Side-chain swaps in a minibinder for ribosomal protein L14E

The target was the large-subunit ribosomal protein L14E from Eubacteriales.

Target sequence: MAEYKVGSLVRSLAGHDKDSFFIITEETPEYVYLSDGKLRPVEKPKKKKKKHVQPTHFSEAGLTEAILAGRPTVNEEIRLFIRNWKKEREI

Starting binder sequence: MLNLEAMTDDQLFDMIQYLDDILDYLQELEEEGDADTEITTTIEEYSYYYTEYYYERRRRARQ

This is the structural model for those sequences.
């Protein structure tokens, strides 16, 4: 589904990382692979069932492109996107 | 108990990532009714402690 596409921002719904935000780096029918650009860089993503994450419906085409291309700056771009998104919402 | 002073930043970071994965797995076991609460709590405590140690050490290294 489009709501879990690569480059989309999601929030964890359960577990020790509940309410943390991540960017989807890979999608399968049942799972998403997640990165925050820091503890879980794109090289070591978290694997979660889709039912354990909440889509925010925010994404950025430039971030999607960076992830799919494997650009060396992608972890910095993820950290900046999440930081700026949270800042605009005062989270 | 691990000798954290002897571990490199990379080794600590790898360990924290591994504990993070284990906690996700334990969450899935809990949903299936198979979780051991004592084990989960212990791993959460290690994860918290080692994470705080890692970031504090990095913060001091930047001063």

All structures and outcomes were computed rather than measured, with each effect judged by comparing predicted interfaces.

The first step was the binder swap D20E. In the binder's first helix, D20 formed salt bridges with target R40 and K46, hydrogen-bonded to target H16 and rested against target L39. Predicted affinity decreased sharply, and the variant could not be placed reliably on the target. Glutamate keeps the charge but adds a methylene group, so this site probably required the carboxylate at a particular distance from the helix. The starting design remained the running best.

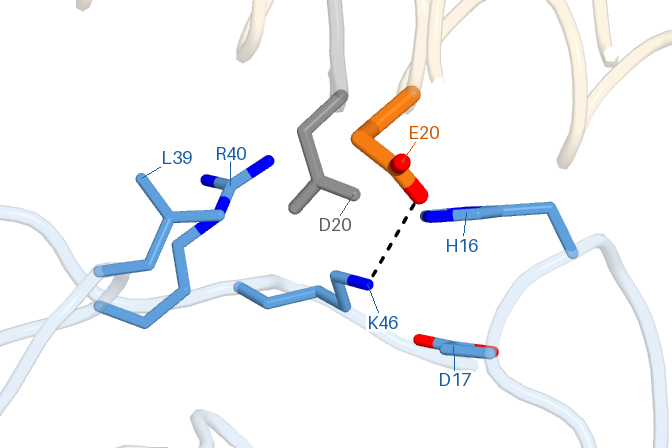
The D20E swap, with the old side chain in gray, the new one in orange, and target H16, D17, L39, R40 and K46 in blue. Here and below, any dashes link polar atoms that lie close in one sampled model; the text goes by what most predictions agree on, which may be fewer bonds.

Step 2 made Y55L in the binder's second helix, where the tyrosine only grazed target L39. Predicted affinity was essentially unchanged, and the swap was not kept. The leucine had no lasting contact with the target, although contacts appeared elsewhere, including one between binder Y50 and target H16. Position 55 seemed too peripheral to matter much.

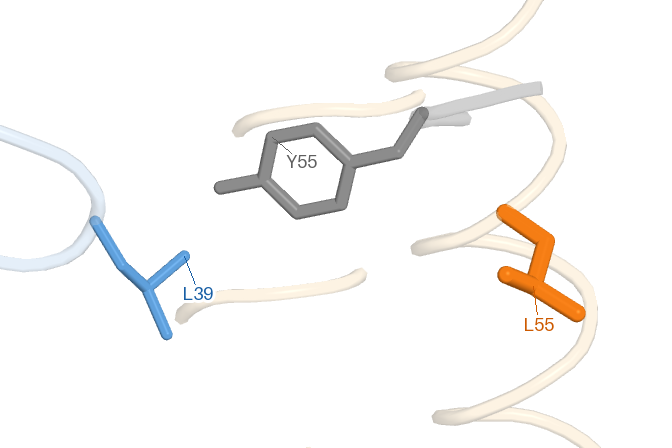
The Y55L swap beside target L39.

Step 3 introduced D24R. Binder D24, a helical turn beyond D20, formed salt bridges with target K46 and K48 while lying near the like charge of target D17. The result was a large decrease in predicted affinity, with no dependable model of the complex. Reversing the charge probably turned attraction to the lysines into repulsion, outweighing any benefit near the target's aspartate. The swap was discarded.

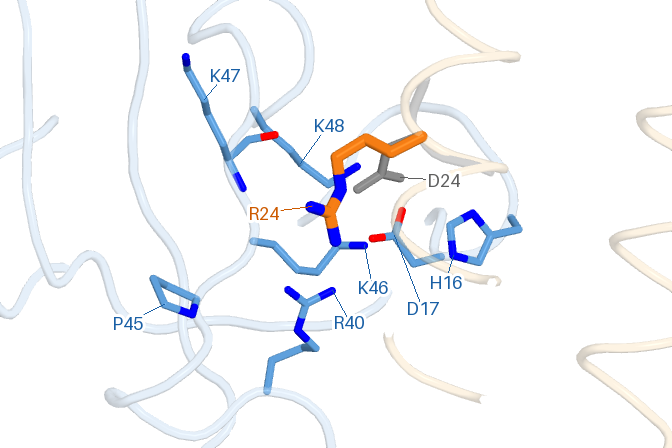
The D24R variant laid onto the earlier design's pose, with target residues including H16, D17, R40, K46 and K48.

Step 4 combined Q17D and A61K. Binder Q17, in the first helix, lay against target L39 and K44 and hydrogen-bonded to the L39 backbone, while binder A61, in the second, had no regular partner on the target. Predicted affinity decreased, so neither swap was retained. The new aspartate formed a salt bridge with target K44, and the new lysine stayed out of the interface. The binder also shifted, and its F13, I16 and D20 lost their packing against target L39. That loss may have cost more than the salt bridge returned, although the two swaps were not tested separately.

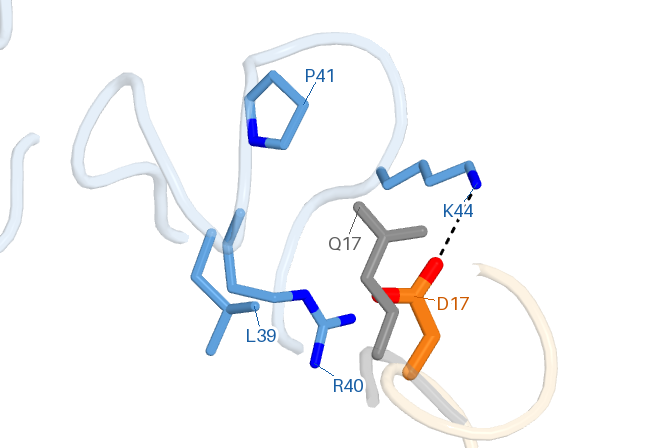
The Q17D swap with target L39, R40, P41 and K44.

In step 5, D24H replaced the binder aspartate that paired with target K46 and K48. Predicted affinity fell steeply, no convincing bound arrangement emerged, and the running best stayed as it was. Histidine is mostly neutral, so together with D24R this suggested that the site needed a negative charge, a small side chain, or both.

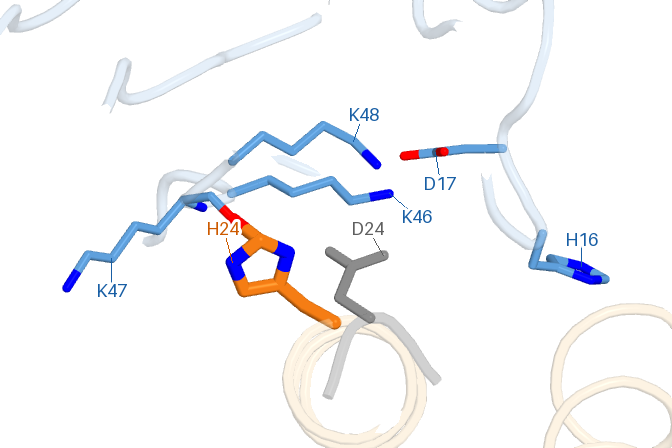
The D24H swap with target H16, D17, K46, K47 and K48.

Step 6 tested D20N at the binder aspartate that contacted target H16, L39, R40 and K46. A large decrease in predicted affinity followed, and the binder's placement became uncertain. Asparagine has nearly the shape of aspartate but cannot form salt bridges. Read alongside D20E, this implied that both charge and length mattered, and the aspartate stayed.

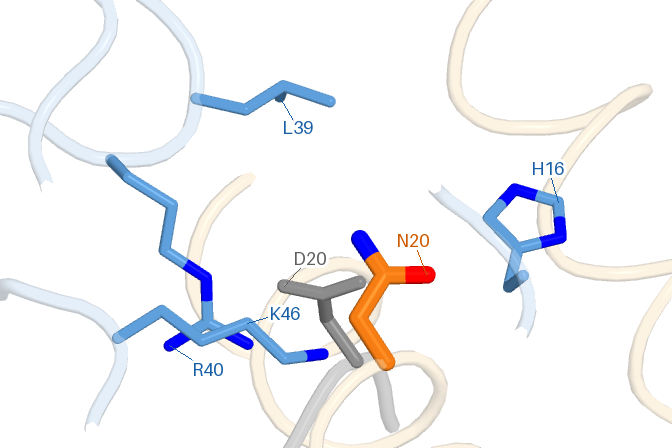
The D20N swap with target H16, L39, R40 and K46.

Step 7 paired Q17I with Y49M. Binder Q17 touched target L39 and K44 and hydrogen-bonded to the L39 backbone, whereas binder Y49, in the second helix, made no persistent target contact. Predicted affinity increased, and the double variant became the running best. The isoleucine packed against target L39 and R40, while the methionine remained outside the interface. In a shifted pose, binder F13 reached target K44, binder D24 added contacts with target K46 and the H16 backbone, and binder D20 moved off target L39. Nonpolar contact with the leucine and the arginine's hydrocarbon stem plausibly outweighed the lost hydrogen bond, but the gain could be assigned only to the pair.

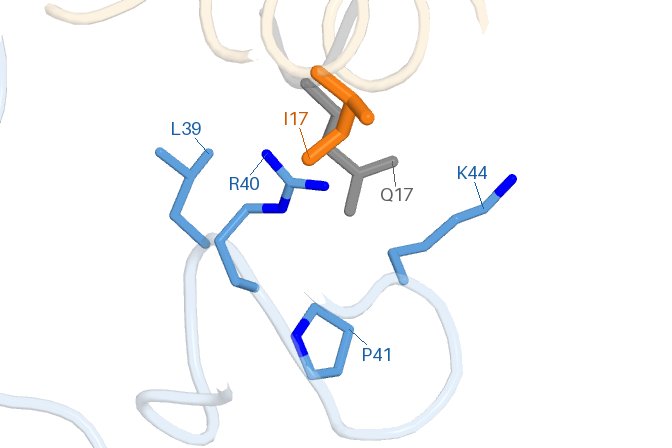
The Q17I swap with target L39, R40, P41 and K44.

Step 8 made L23Q and Y50L. These binder residues, one from each helix, both leaned on target H16. The pair decreased predicted affinity and was dropped. The glutamine made no sustained contact, the leucine only brushed the histidine, and binder D20 and Q27 each lost an interaction with it as well. Target H16 appeared to benefit from close packing, though the share of each swap was unknown.

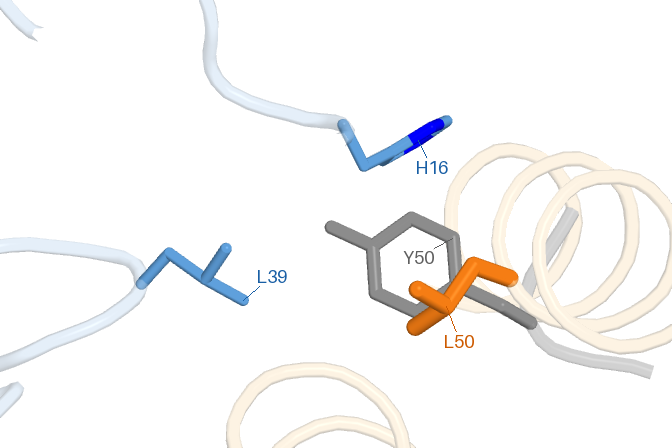
The Y50L swap with target H16 and L39.

Step 9 brought together I17Y and E32T. Binder I17 sat against target L39 and R40, and binder E32, farther along the first helix, had only marginal contact with target K51. Predicted affinity decreased greatly, leaving the running best in place. The tyrosine lay on target R40 and K44 but missed L39, the threonine found no stable partner, and binder F13 lost its packing on target K44. A poor fit of the ring was a possible cause, which this step could not separate from an effect of E32T.

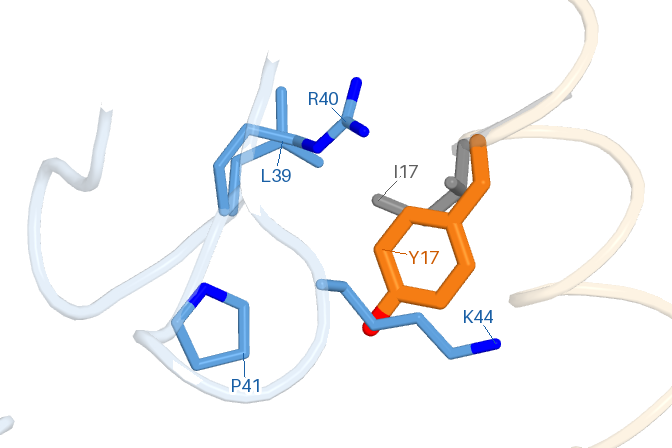
The I17Y swap with target L39, R40, P41 and K44.

Step 10 applied I17S alone to the binder residue covering target L39 and R40. There was a steep drop in predicted affinity, and the swap was rejected. Serine only skimmed target L39, R40 and K44, and a new salt bridge from binder D14 to target K44 did not compensate. The small polar side chain probably left too much nonpolar surface uncovered.

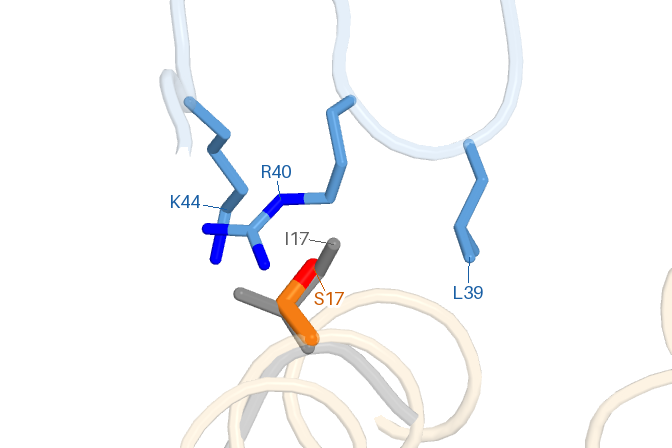
The I17S swap with target L39, R40 and K44.

Step 11, I17F, put an aromatic ring in place of the same isoleucine next to target L39 and R40. Predicted affinity decreased sharply, so isoleucine was retained. Like tyrosine, phenylalanine settled on target R40 and K44 instead of L39, and binder F13 again lost its packing on K44. Hydrophobicity alone was apparently insufficient, and the series pointed to a compact aliphatic group that could fit against the target's leucine.

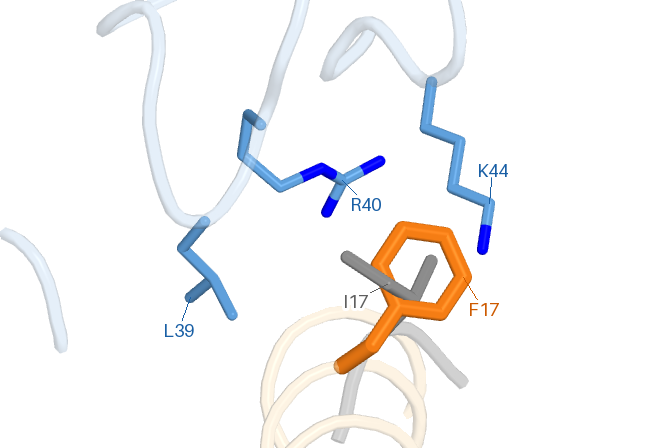
The I17F swap with target L39, R40 and K44.

In step 12, Y50F removed the hydroxyl from the binder ring that rested on target H16. Predicted affinity held about level, and the running best kept its tyrosine. Phenylalanine preserved the histidine contact and also reached target L39, suggesting that the hydroxyl contributed little.

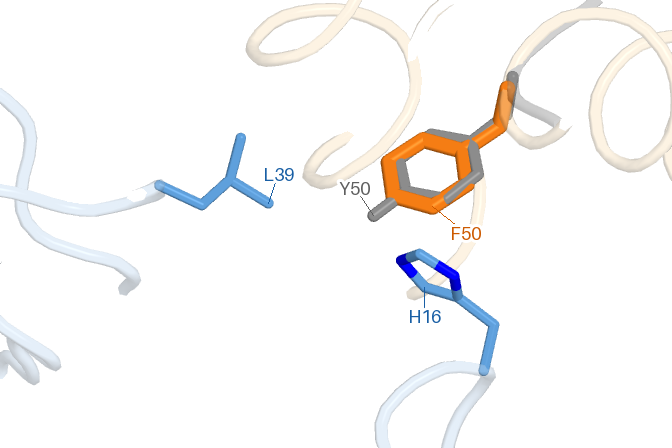
The Y50F swap with target H16 and L39.

Step 13 tried Q27Y in the first helix. Binder Q27 lay over target G15 and H16 and hydrogen-bonded to the H16 backbone. No appreciable change in predicted affinity resulted, and the swap was set aside. Tyrosine covered the same residues without the hydrogen bond, its broader surface perhaps making up the difference.

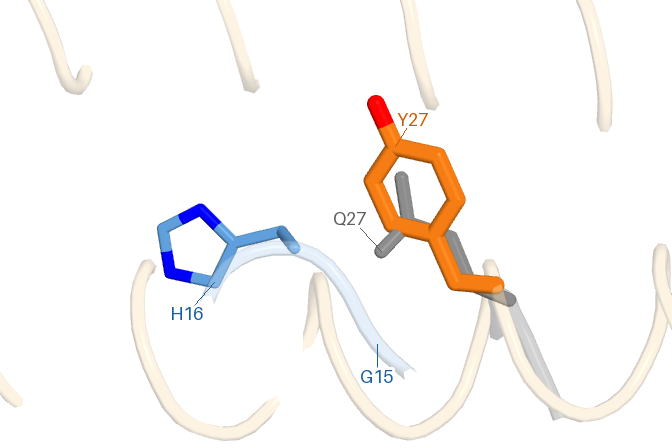
The Q27Y swap with target G15 and H16.

Step 14 made E28D, shortening a first-helix side chain that formed a salt bridge with target K49 and touched target H52. Predicted affinity increased, and the swap joined the running best. The aspartate made only faint contact with either residue, and binder D24 lost its hydrogen bond to the backbone of target H16. These contacts did not explain the gain.

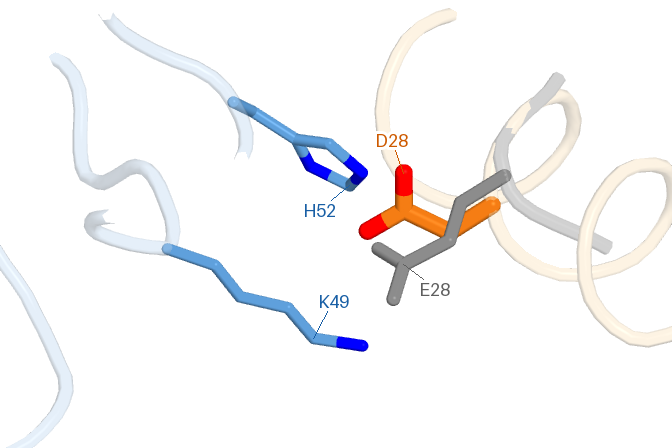
The E28D swap with target K49 and H52.

Step 15 combined D21W and E31N, both in the first helix. Binder D21 formed a salt bridge with target R40, and binder E31 hydrogen-bonded to target H52. Predicted affinity decreased heavily, the complex could not be modelled with confidence, and both swaps were discarded. Exchanging an acid for a bulky ring beside the arginine may have been disruptive, but E31N could also have contributed.

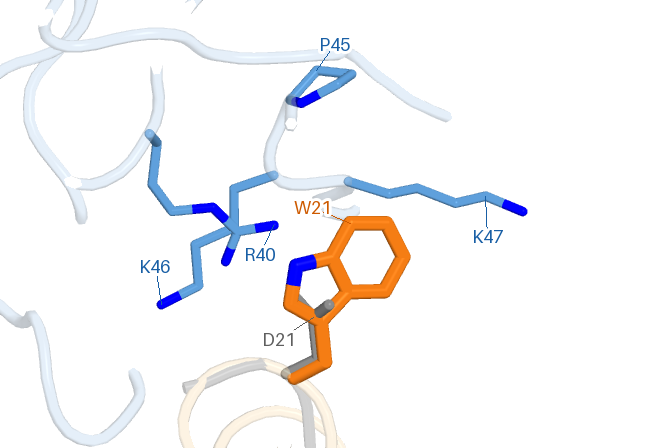
The D21W swap, with the variant laid onto the earlier design's pose beside target R40, P45, K46 and K47.

Step 16 tested D21N by itself, altering the binder's salt bridge partner for target R40. This decreased predicted affinity and was not carried forward. Asparagine still reached the arginine, but through a hydrogen bond alone. Since the shape changed little, the missing charge was the likely cause.

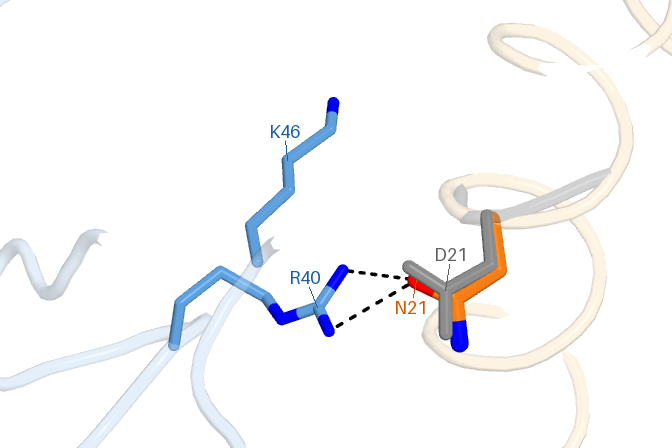
The D21N swap with target R40 and K46.

Step 17 introduced F13Y early in the binder's first helix, where the phenylalanine by then lay only loosely against target L39, P41 and K44. An increase in predicted affinity made this variant the running best. Tyrosine packed against target L39 and hydrogen-bonded to its backbone. The added hydroxyl probably anchored the ring, restoring a kind of backbone contact that had been given up with Q17I.

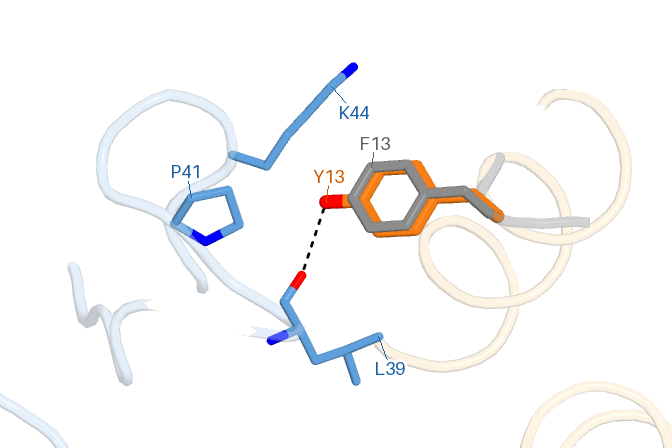
The F13Y swap with target L39, P41 and K44.

Step 18 repeated Q27Y on the updated running best, in which binder Q27 still covered target G15 and H16 and bonded to the H16 backbone. Predicted affinity stayed much the same, so glutamine remained. The tyrosine packed against both residues, while binder D20 lost its packing on target H16 and binder D28 lost a salt bridge that it had by then formed with target K49. The position seemed to tolerate either side chain in both backgrounds.

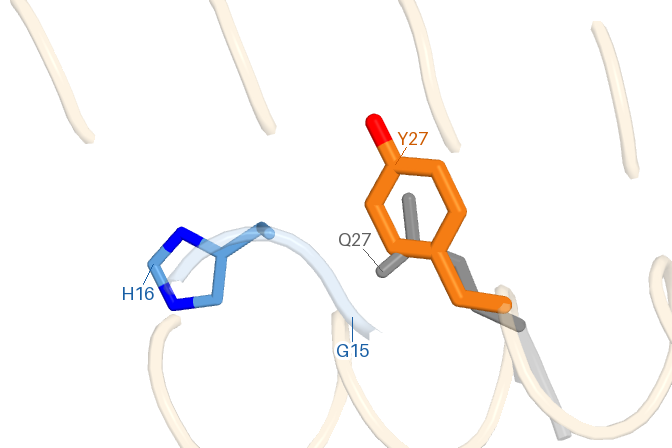
The Q27Y swap beside target G15 and H16.

Step 19 made D21Q at the binder aspartate paired with target R40. Predicted affinity decreased, and the swap was not adopted. Glutamine hydrogen-bonded to the backbone of target K47 instead, while the backbone of binder I17 bonded to target R40 and binder D28 touched target H52. As with D21N, neutral contacts apparently could not replace the salt bridge.

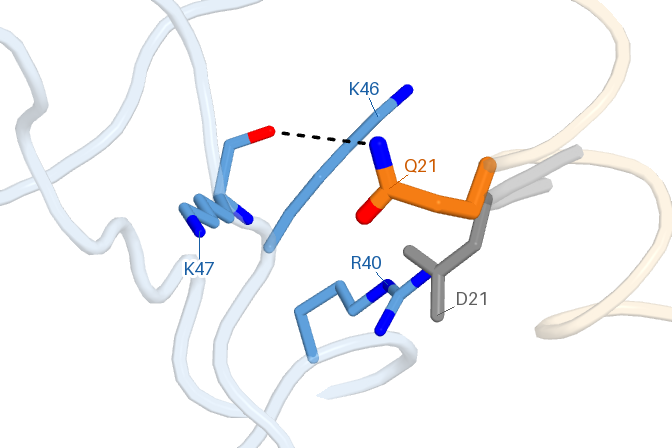
The D21Q swap with target R40, K46 and K47.

The best design overall came from step 17 and carried F13Y, Q17I, E28D and Y49M. Its predicted affinity was far higher than that of the starting design, and its interface was modelled with confidence.

Final binder sequence: MLNLEAMTDDQLYDMIIYLDDILDYLQDLEEEGDADTEITTTIEEYSYMYTEYYYERRRRARQ

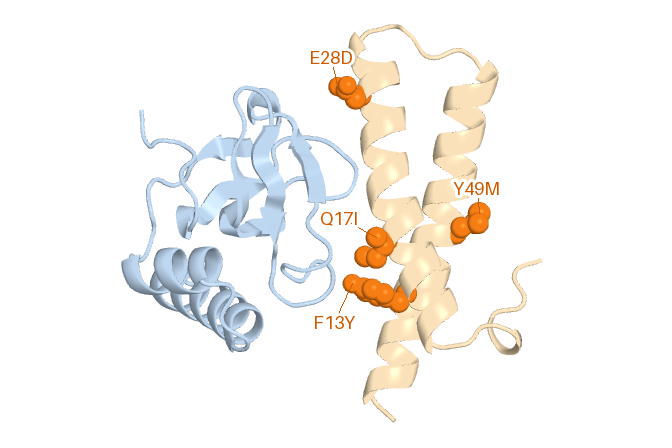
The whole final complex, with the target in pale blue, the binder in pale orange and the side chains changed by F13Y, Q17I, E28D and Y49M as orange spheres.

Taken together, the predictions favored a binder whose first helix presented short acidic side chains to the target's basic surface. Binder D20 paired with target R40 and K46, binder D21 with target R40, and binder D24 with target K46 and K48. Aspartate was also preferred to glutamate at binder position 28, opposite target K49, though the reason was unclear. Binder E31 and E32 reached target H52 and K51, respectively, but neither was tested alone.

The predictions also favored close packing around two target loop residues. Target L39 was best served by a compact isoleucine at binder position 17 and a hydrogen-bonding tyrosine at 13, alongside binder I16. Target H16 was flanked by binder D20, L23, Q27 and Y50, with tyrosine tolerated at 27 and phenylalanine at 50. The changes to avoid, on this computed evidence, were removing the negative charge at binder positions 20, 21 or 24, lengthening the acid at 20, placing a small polar or aromatic residue at 17, and giving up the packing at 23 and 50 together.